The target was peptidoglycan-associated lipoprotein from unclassified Deltaproteobacteria.

Target sequence: MKKQSLLVVAVTCLALVSACSQQQKKPKTALKTIHFDYDKSNIKSDAAAILKDNATWMQNNSKKSVTIEGHCDERGSFEYNIALGDRRARSAESYLQNLGVSSSRLNTVSYGEEKPVATCHDESCWWQNRRDDFVAK

Starting nanobody, numbered sequentially along the chain: QVQLQESGGGLVQAGGSLRLSCAASAAGFIADFMGWYRQAPGKERAAAAAALTGGQTYAADSVKGRFTISRDNAKNTVYLQMNSLKPEDTAVYYCAAMNLDLGPPVYWGQGTQVTVSS

This is the structural model for those sequences.
């Protein structure tokens, strides 16, 4: 008799479980890329939101380290873009450290202009290359 | 005013080693990039090796595995360890530095001669 009221509670619990599932933020299962304006390395508000998600991912994956890969579009010298990529990677590194990620779990590398994700010669491609990628190890 | 002071050049036998150093003398100057370029007789100046503030390094294919660059950010100083030297490495070696906030001008040292005898 009392166990058959569990079926009604189970239906209610299924609805509550569905509501709890809708309340739970879908966990970020991959680290997301951030982007930069031309010739800039500062963390804008959209990038800051992504870095908070990446920091949460790292807190939930405490044994993983992350390499931050800095990238530029094709405009500028090799030397300039390697240095700018390094600043972009280090800017994200500093932001994650300020969110509580241990420095021992973070590494930076710059690829400058050498690893584009888009190769056309206008802004439709260039914005995609002005980025940091995050690679778990 | 950024001044770059190179030292450590000289004459060495093939197969030998030299260590170059370069210090940047400027209050408040922090180089995003420090590197070594070389100019062999009759050739254009070419990059040999570079080091970034974040610790990443690069070396030209012709010197990869033989030259090692390092830097001490606190001293604003870059070093080039040159091993297994060949006569083809004979050149004037120039220290270079760049700060992105000052725009694209590369600051250059006066150069130091490296001569590798066969």
């Amino acid at each position: 008799m009392k166990k058959q009221s569990l079926l009604v509670v189970a239906v209610t619990c299924l609805a509550l479980v569905s509501a709890c599932s809708q309340q739970q933020k879908k966990p970020k299962t991959a680290l997301k890329t951030i982007h930069f304006d031309y010739d800039k390395s500062n963390i804008k508000s959209d990038a800051a939101a992504i870095l908070k998600d990446n920091a949460t991912w790292m807190q939930n994956n405490s044994k993983k380290s992350v390499t931050i890969e800095g990238h530029c579009d094709e405009r500028g010298s090799f030397e300039y873009n390697i240095a700018l990529g390094d600043r972009r990677a280090r800017s994200a590194e500093s932001y994650l450290q300020n969110l509580g990620v241990s420095s021992s779990r973070l590494n930076t590398v710059s690829y400058g202009e050498e690893k584009p994700v888009a190769t056309c010669h206008d802004e439709s491609c260039w914005w995609q290359n002005r980025r940091d990628d995050f690679v778990a190890k | 005013q950024v001044q770059l002071q190179e030292s450590g050049g000289g004459l060495v036998q093939a197969g030998g080693s030299l260590r170059l150093s370069c210090a940047a003398s400027a209050a408040g100057f922090i180089a995003d990039f420090m590197g070594w370029y070389r100019q062999a007789p009759g050739k254009e100046r070419a990059a040999a090796a570079a080091a970034l503030t974040g610790g990443q390094t690069y070396a030209a294919d012709s010197v990869k595995g033989r030259f090692t660059i390092s830097r001490d950010n606190a001293k604003n100083t870059v070093y080039l360890q040159m091993n297994s030297l060949k006569p083809e490495d004979t050149a004037v070696y120039y220290c270079a530095a760049m700060n992105l906030d000052l725009g694209p001008p590369v600051y250059w040292g006066q150069g130091t001669q490296v001569t590798v005898s066969s």

All structures and binding effects here were predicted from computer models of the interface, and none was measured.

The first mutant, F33R in the binder's CDR1, was predicted to weaken binding greatly. F33 had rested against target E79, and with arginine there the nanobody could no longer be placed reliably. A positive charge beside a glutamate looks attractive on paper, but the site may have needed the ring's flat, nonpolar surface more. The starting design stayed as the reference, the best so far and the base for the next change.

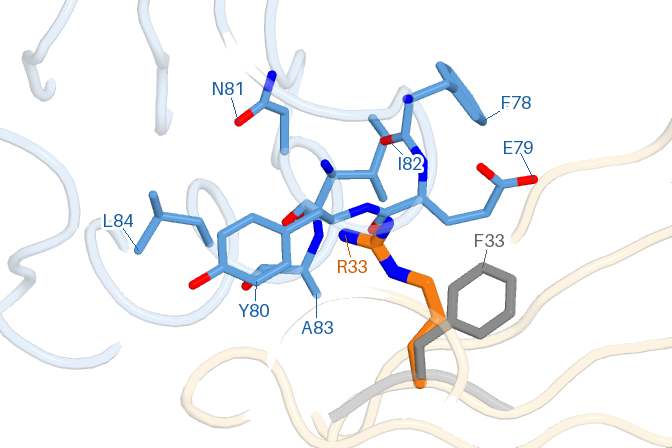
F33R overlaid on the earlier pose near target F78, E79 and I82, with the old side chain gray, the new one orange and target residues blue. These views use one predicted model apiece and draw its polar contacts as dashes; the text follows the consensus of the predictions, so the two can differ.

With L52R in CDR2, the modelled interface deteriorated sharply. The leucine had lain against target I82 and D86, while the mutant found no dependable binding position. Despite the nearby acid, a long, charged side chain probably fitted poorly where a compact hydrocarbon had covered I82.

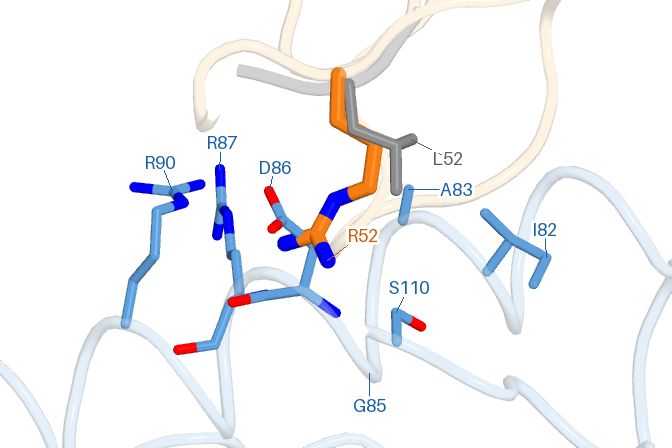
L52R superimposed on the earlier pose, among target I82, D86, R87 and R90.

M98L in CDR3 improved the modelled interface. Leucine touched target E79 and Y80 just as methionine had, and binder V106 now reached E79 too. Leucine is branched and less flexible, so it may have filled the same space more neatly. This mutant became the reference.

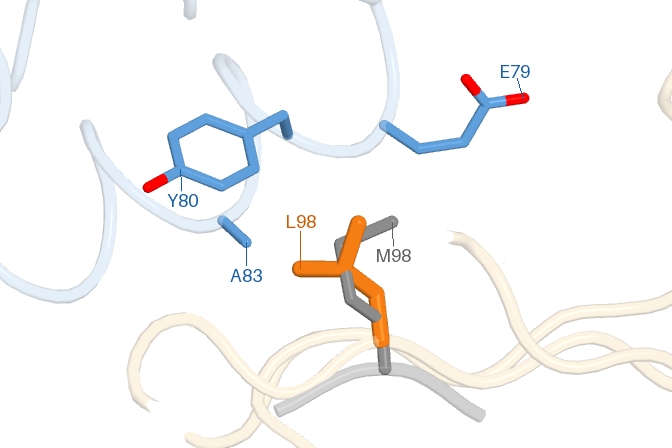
M98L beside target E79, Y80 and A83.

Combining L52F with V106D in CDR3 was predicted to weaken binding severely. L52 had covered target I82 and D86, and V106 had touched E79, but the mutant gave no trustworthy pose. The phenylalanine could have been too bulky, or the aspartate could have been repelled by E79. The pairing left those explanations unresolved.

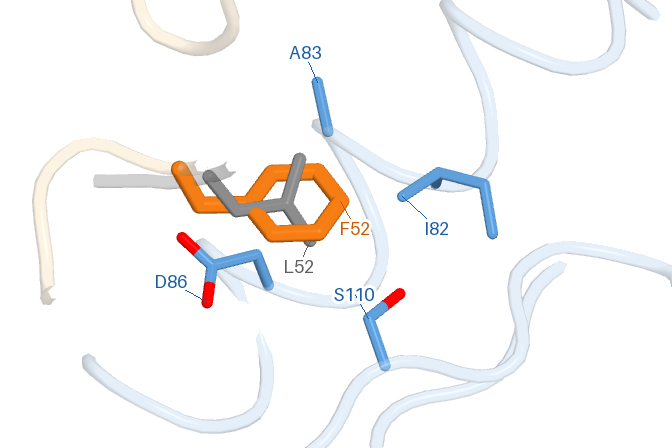
L52F with target I82, A83, D86 and S110.

L100D, also in CDR3, made the modelled interface much worse. L100 had nestled among target Y80, A83, L84 and R87, and no convincing arrangement emerged with aspartate. That patch is largely nonpolar, so any attraction to R87 was probably outweighed by lost packing and the cost of stripping water from a carboxylate.

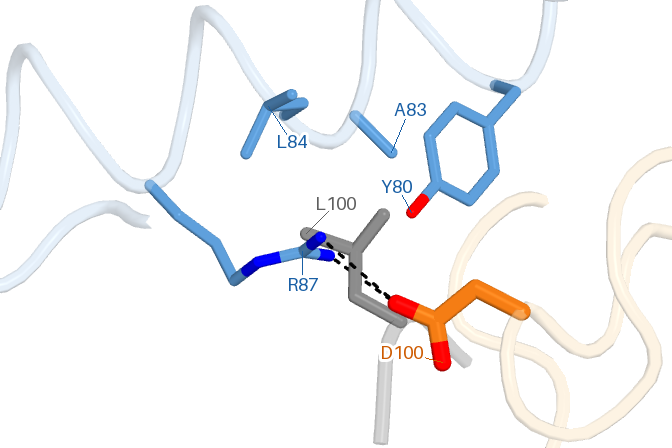
L100D among target Y80, A83, L84 and R87.

The next mutant carried D32R in CDR1 and Q56N in CDR2, and its modelled interface deteriorated badly. D32 had formed salt bridges with target R87 and R90, whereas R32 made no lasting contact. Q56 had lain along the target strand at V109 and S110, hydrogen bonding to the S110 backbone, but the shorter N56 bonded to D86 and T108 instead.

The whole nanobody shifted. Binder F33, A47 and Y58 met target F78, while T53 lost R90, G54 lost its backbone hydrogen bond to D86, and L98 lost Y80. Repulsion between arginines and the shorter reach at 56 could each have contributed.

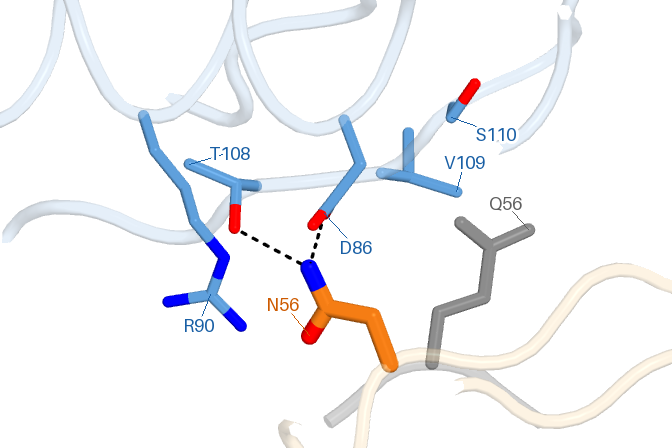
Q56N near target D86, T108, V109 and S110.

L52M was predicted to weaken binding. Methionine touched the same target residues as leucine, I82 and D86, so the contacts did not explain the loss. Shape may have mattered, with leucine's branched end fitting better than a flexible, unbranched chain. The reference still carried M98L alone.

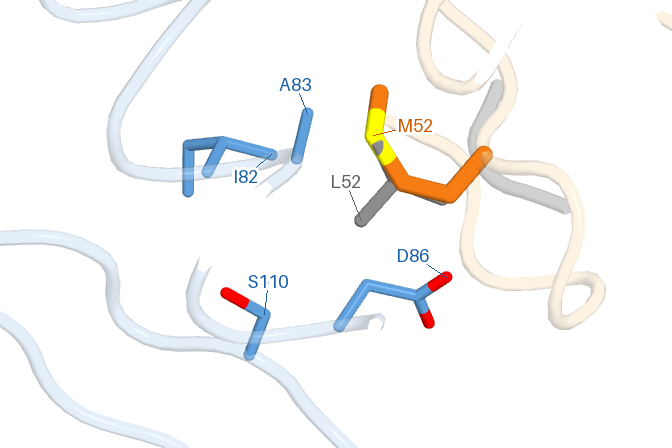
L52M next to target I82 and D86.

When T53S in CDR2 was paired with L100W, predicted binding fell steeply. T53 had leaned on target R90 and L100 had filled the patch around Y80 and L84, but the mutant could not be positioned with any certainty. Serine removed a methyl group and tryptophan added considerable bulk, and either might have upset the fit.

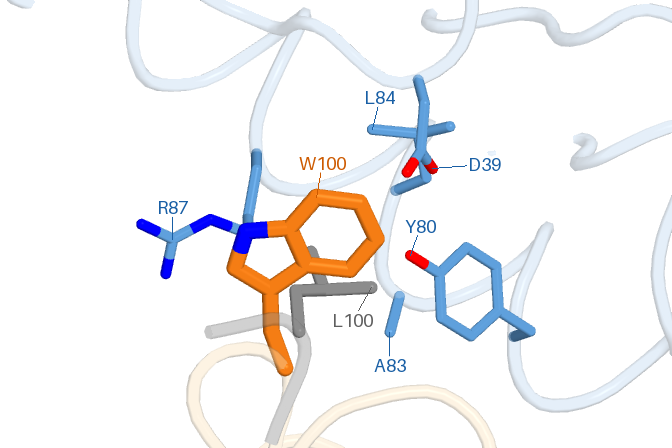
L100W with target D39, Y80, A83, L84 and R87.

The modelled interface improved with G54S in CDR2. Glycine had offered only a backbone hydrogen bond to target D86. Serine kept it, added a side-chain hydrogen bond to the same aspartate, and made contact with R90. A small hydroxyl seemed well suited to reaching the carboxylate without displacing the loop. G54S joined M98L in the reference.

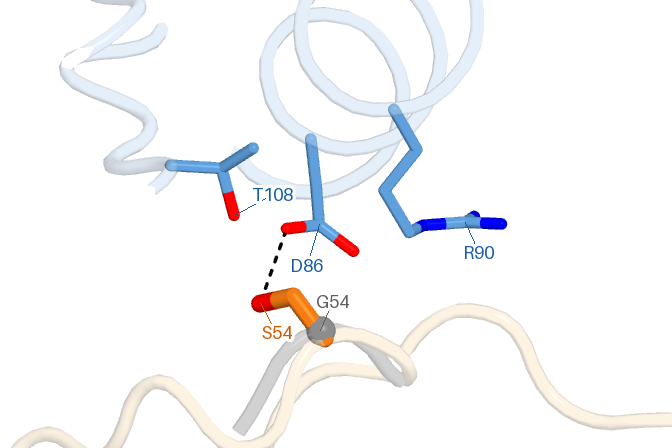
G54S beside target D86, R90 and T108.

Q56E was predicted to weaken binding. Glutamate kept the contact with target V109 and the hydrogen bond to the S110 backbone, but it no longer packed against S110 and it brought a negative charge close to D86. Binder Y58 gained contact with I82 and a hydrogen bond to the S110 backbone, which was not enough to compensate. Since glutamine and glutamate are almost the same size, charge repulsion was the likeliest cause.

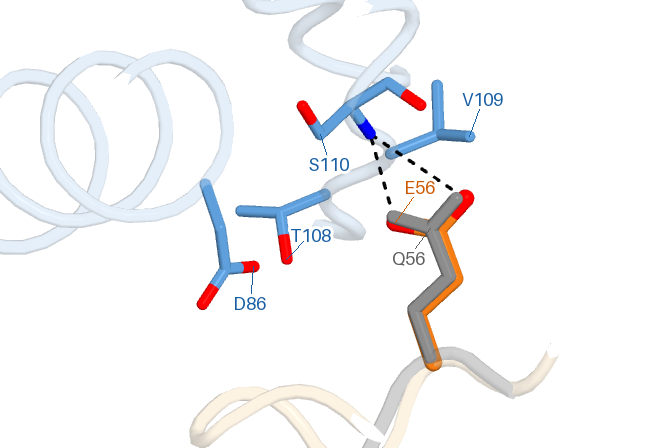
Q56E near target D86, T108, V109 and S110.

Together, T53L and Y58L in CDR2 were predicted to strengthen binding. L53 lay against target R90 as threonine had, plausibly offering more hydrocarbon to the nonpolar stretch of the arginine side chain. Y58 had touched F78 in the starting design but had no consistent contact in the current reference, whereas L58 reached both F78 and I82. That new hydrophobic packing was an appealing explanation, although neither change was tested alone. Both were carried into the new reference.

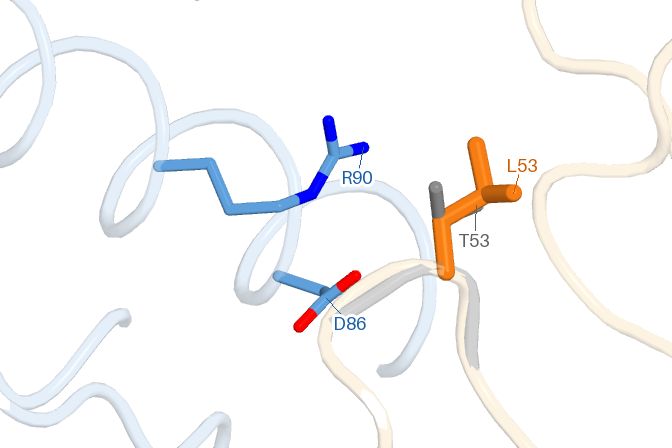
T53L alongside target D86 and R90.

A mutant with L53Y and L58Y made the modelled interface deteriorate. Y53 still rested on target R90, but the tyrosine restored at 58 gave up the contacts with F78 and I82, and binder V106 lost touch with E79. This was consistent with leucine fitting better at 58, though the ring at 53 may also have carried a cost.

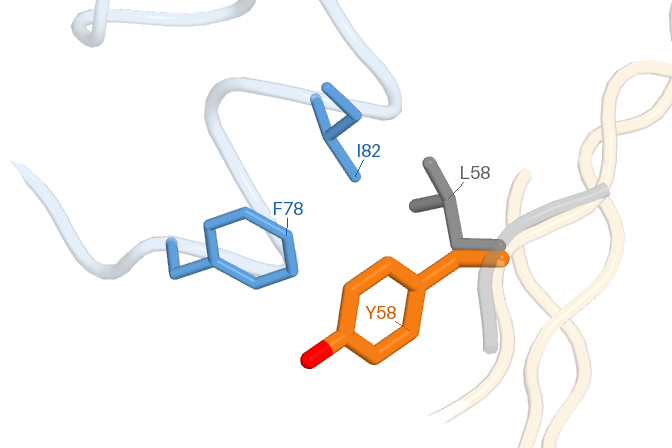
L58Y near target F78 and I82.

For L53N combined with L100W, the prediction was far weaker binding. N53 only grazed target D86 and R90, where leucine had packed against R90. W100 kept Y80, L84 and R87, reached D39 and hydrogen bonded to Y80, but it lost A83. The large ring perhaps could not sit as closely against the helix as leucine did. Both mutants containing W100 fared very poorly, but each also altered position 53, so tryptophan could not be blamed alone.

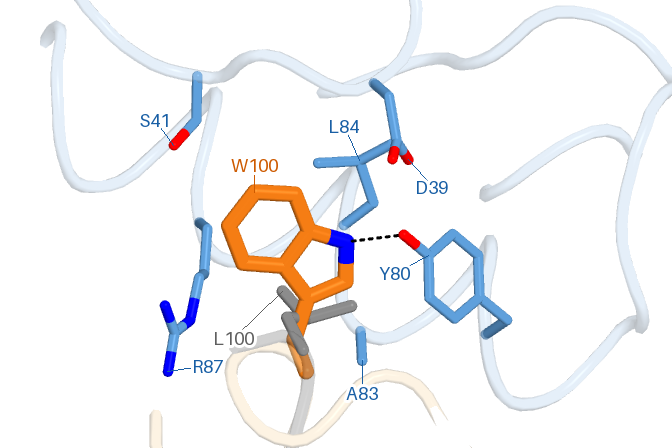
L100W among target D39, Y80, A83, L84 and R87.

L100R on its own worsened the modelled interface. Arginine formed a salt bridge with target D39 and a hydrogen bond to its backbone, while still lying against Y80, L84 and R87. However, it lost A83 and put its positive charge near R87. The new polar contacts apparently did not repay the poorer nonpolar fit and the repulsion.

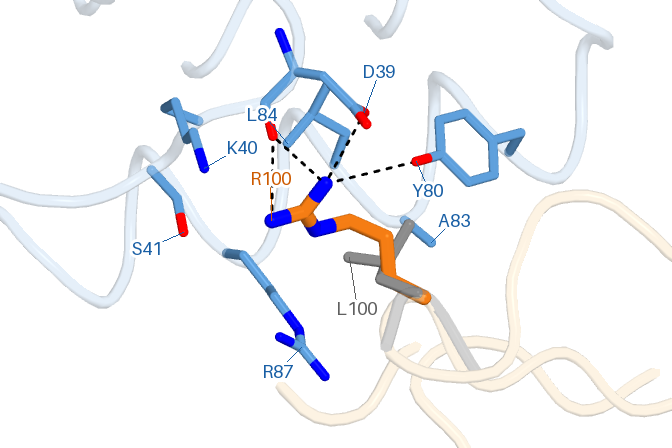
L100R with target D39, Y80, A83, L84 and R87.

F33W together with L100I was predicted to weaken binding. In the reference, F33 by then touched target I82 as well as E79, and tryptophan kept only E79. Isoleucine retained all of leucine's partners, namely Y80, A83, L84 and R87. The lost I82 contact was the visible difference, but isoleucine branches closer to the backbone and might also have fitted less well.

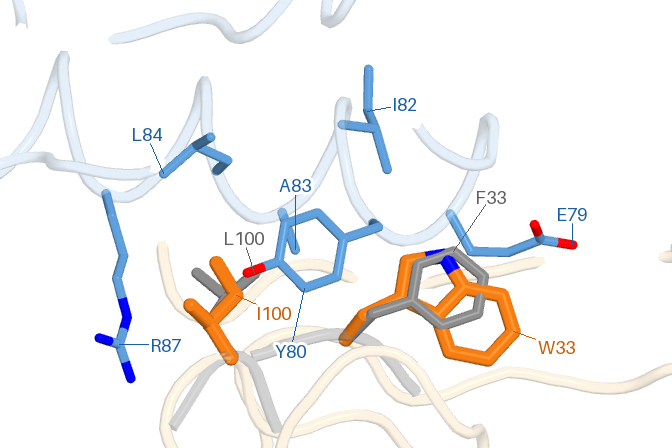
F33W and L100I near target E79, Y80, I82, A83, L84 and R87.

D32N left the modelled interface essentially unchanged. The salt bridges to target R87 and R90 gave way to glancing contacts with A83 and R87, and binder L53 lost its contact with R90. Those losses would have suggested a penalty. One possibility is that the salt bridges gained little overall, because charged groups must give up water to pair. The reference kept D32.

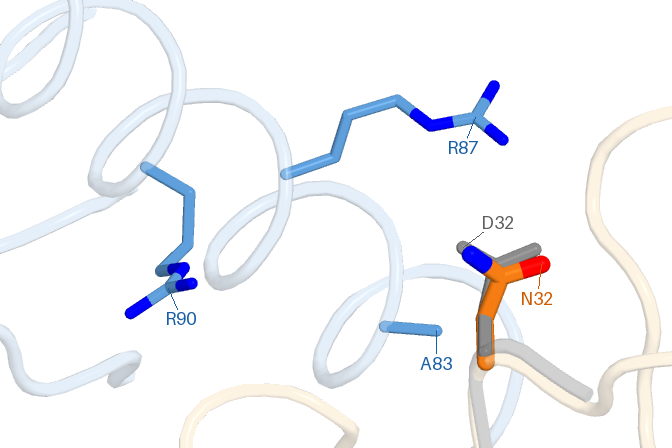
D32N beside target A83, R87 and R90.

The best design overall carried T53L, G54S, Y58L and M98L. Its interface was modelled with confidence, and it was predicted to bind much more strongly than the starting nanobody.

Final sequence: QVQLQESGGGLVQAGGSLRLSCAASAAGFIADFMGWYRQAPGKERAAAAAALLSGQTLAADSVKGRFTISRDNAKNTVYLQMNSLKPEDTAVYYCAALNLDLGPPVYWGQGTQVTVSS

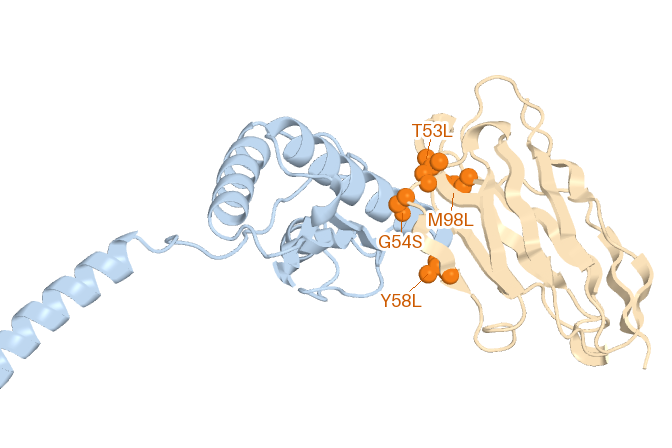
The whole final complex, with the target pale blue, the binder pale orange and the side chains that differ from the start shown as orange spheres.

Overall, the predictions favored moderately sized hydrophobic side chains against the target's helical surface from F78 to R90. Leucine was the preferred residue at binder 52 against I82 and D86, at 98 against E79 and Y80, and at 100 against Y80, A83, L84 and R87. Leucines at 53, on R90, and at 58, on F78 and I82, were favored as a pair. Phenylalanine remained the best residue tried at 33, covering E79 and I82.

Around that packing, the models favored neutral hydrogen bonding groups, with a small serine at binder 54 for target D86 and a glutamine at 56 for the S110 backbone. Binder Y37 hydrogen bonded to E79, D101 paired with R87 and V106 touched E79, but none of these was tested on its own. Position 32 accepted either aspartate or neutral asparagine.

The predictions argued against charged residues at binder 33, 52 and 100, even with an opposite charge nearby, and against an acid at 56 beside target D86. Larger aromatic replacements at 33, 52, 53, 58 and 100 also appeared only in poorer mutants, though always alongside another change. On this surface, a close nonpolar fit was generally favored over extra bulk or an added salt bridge.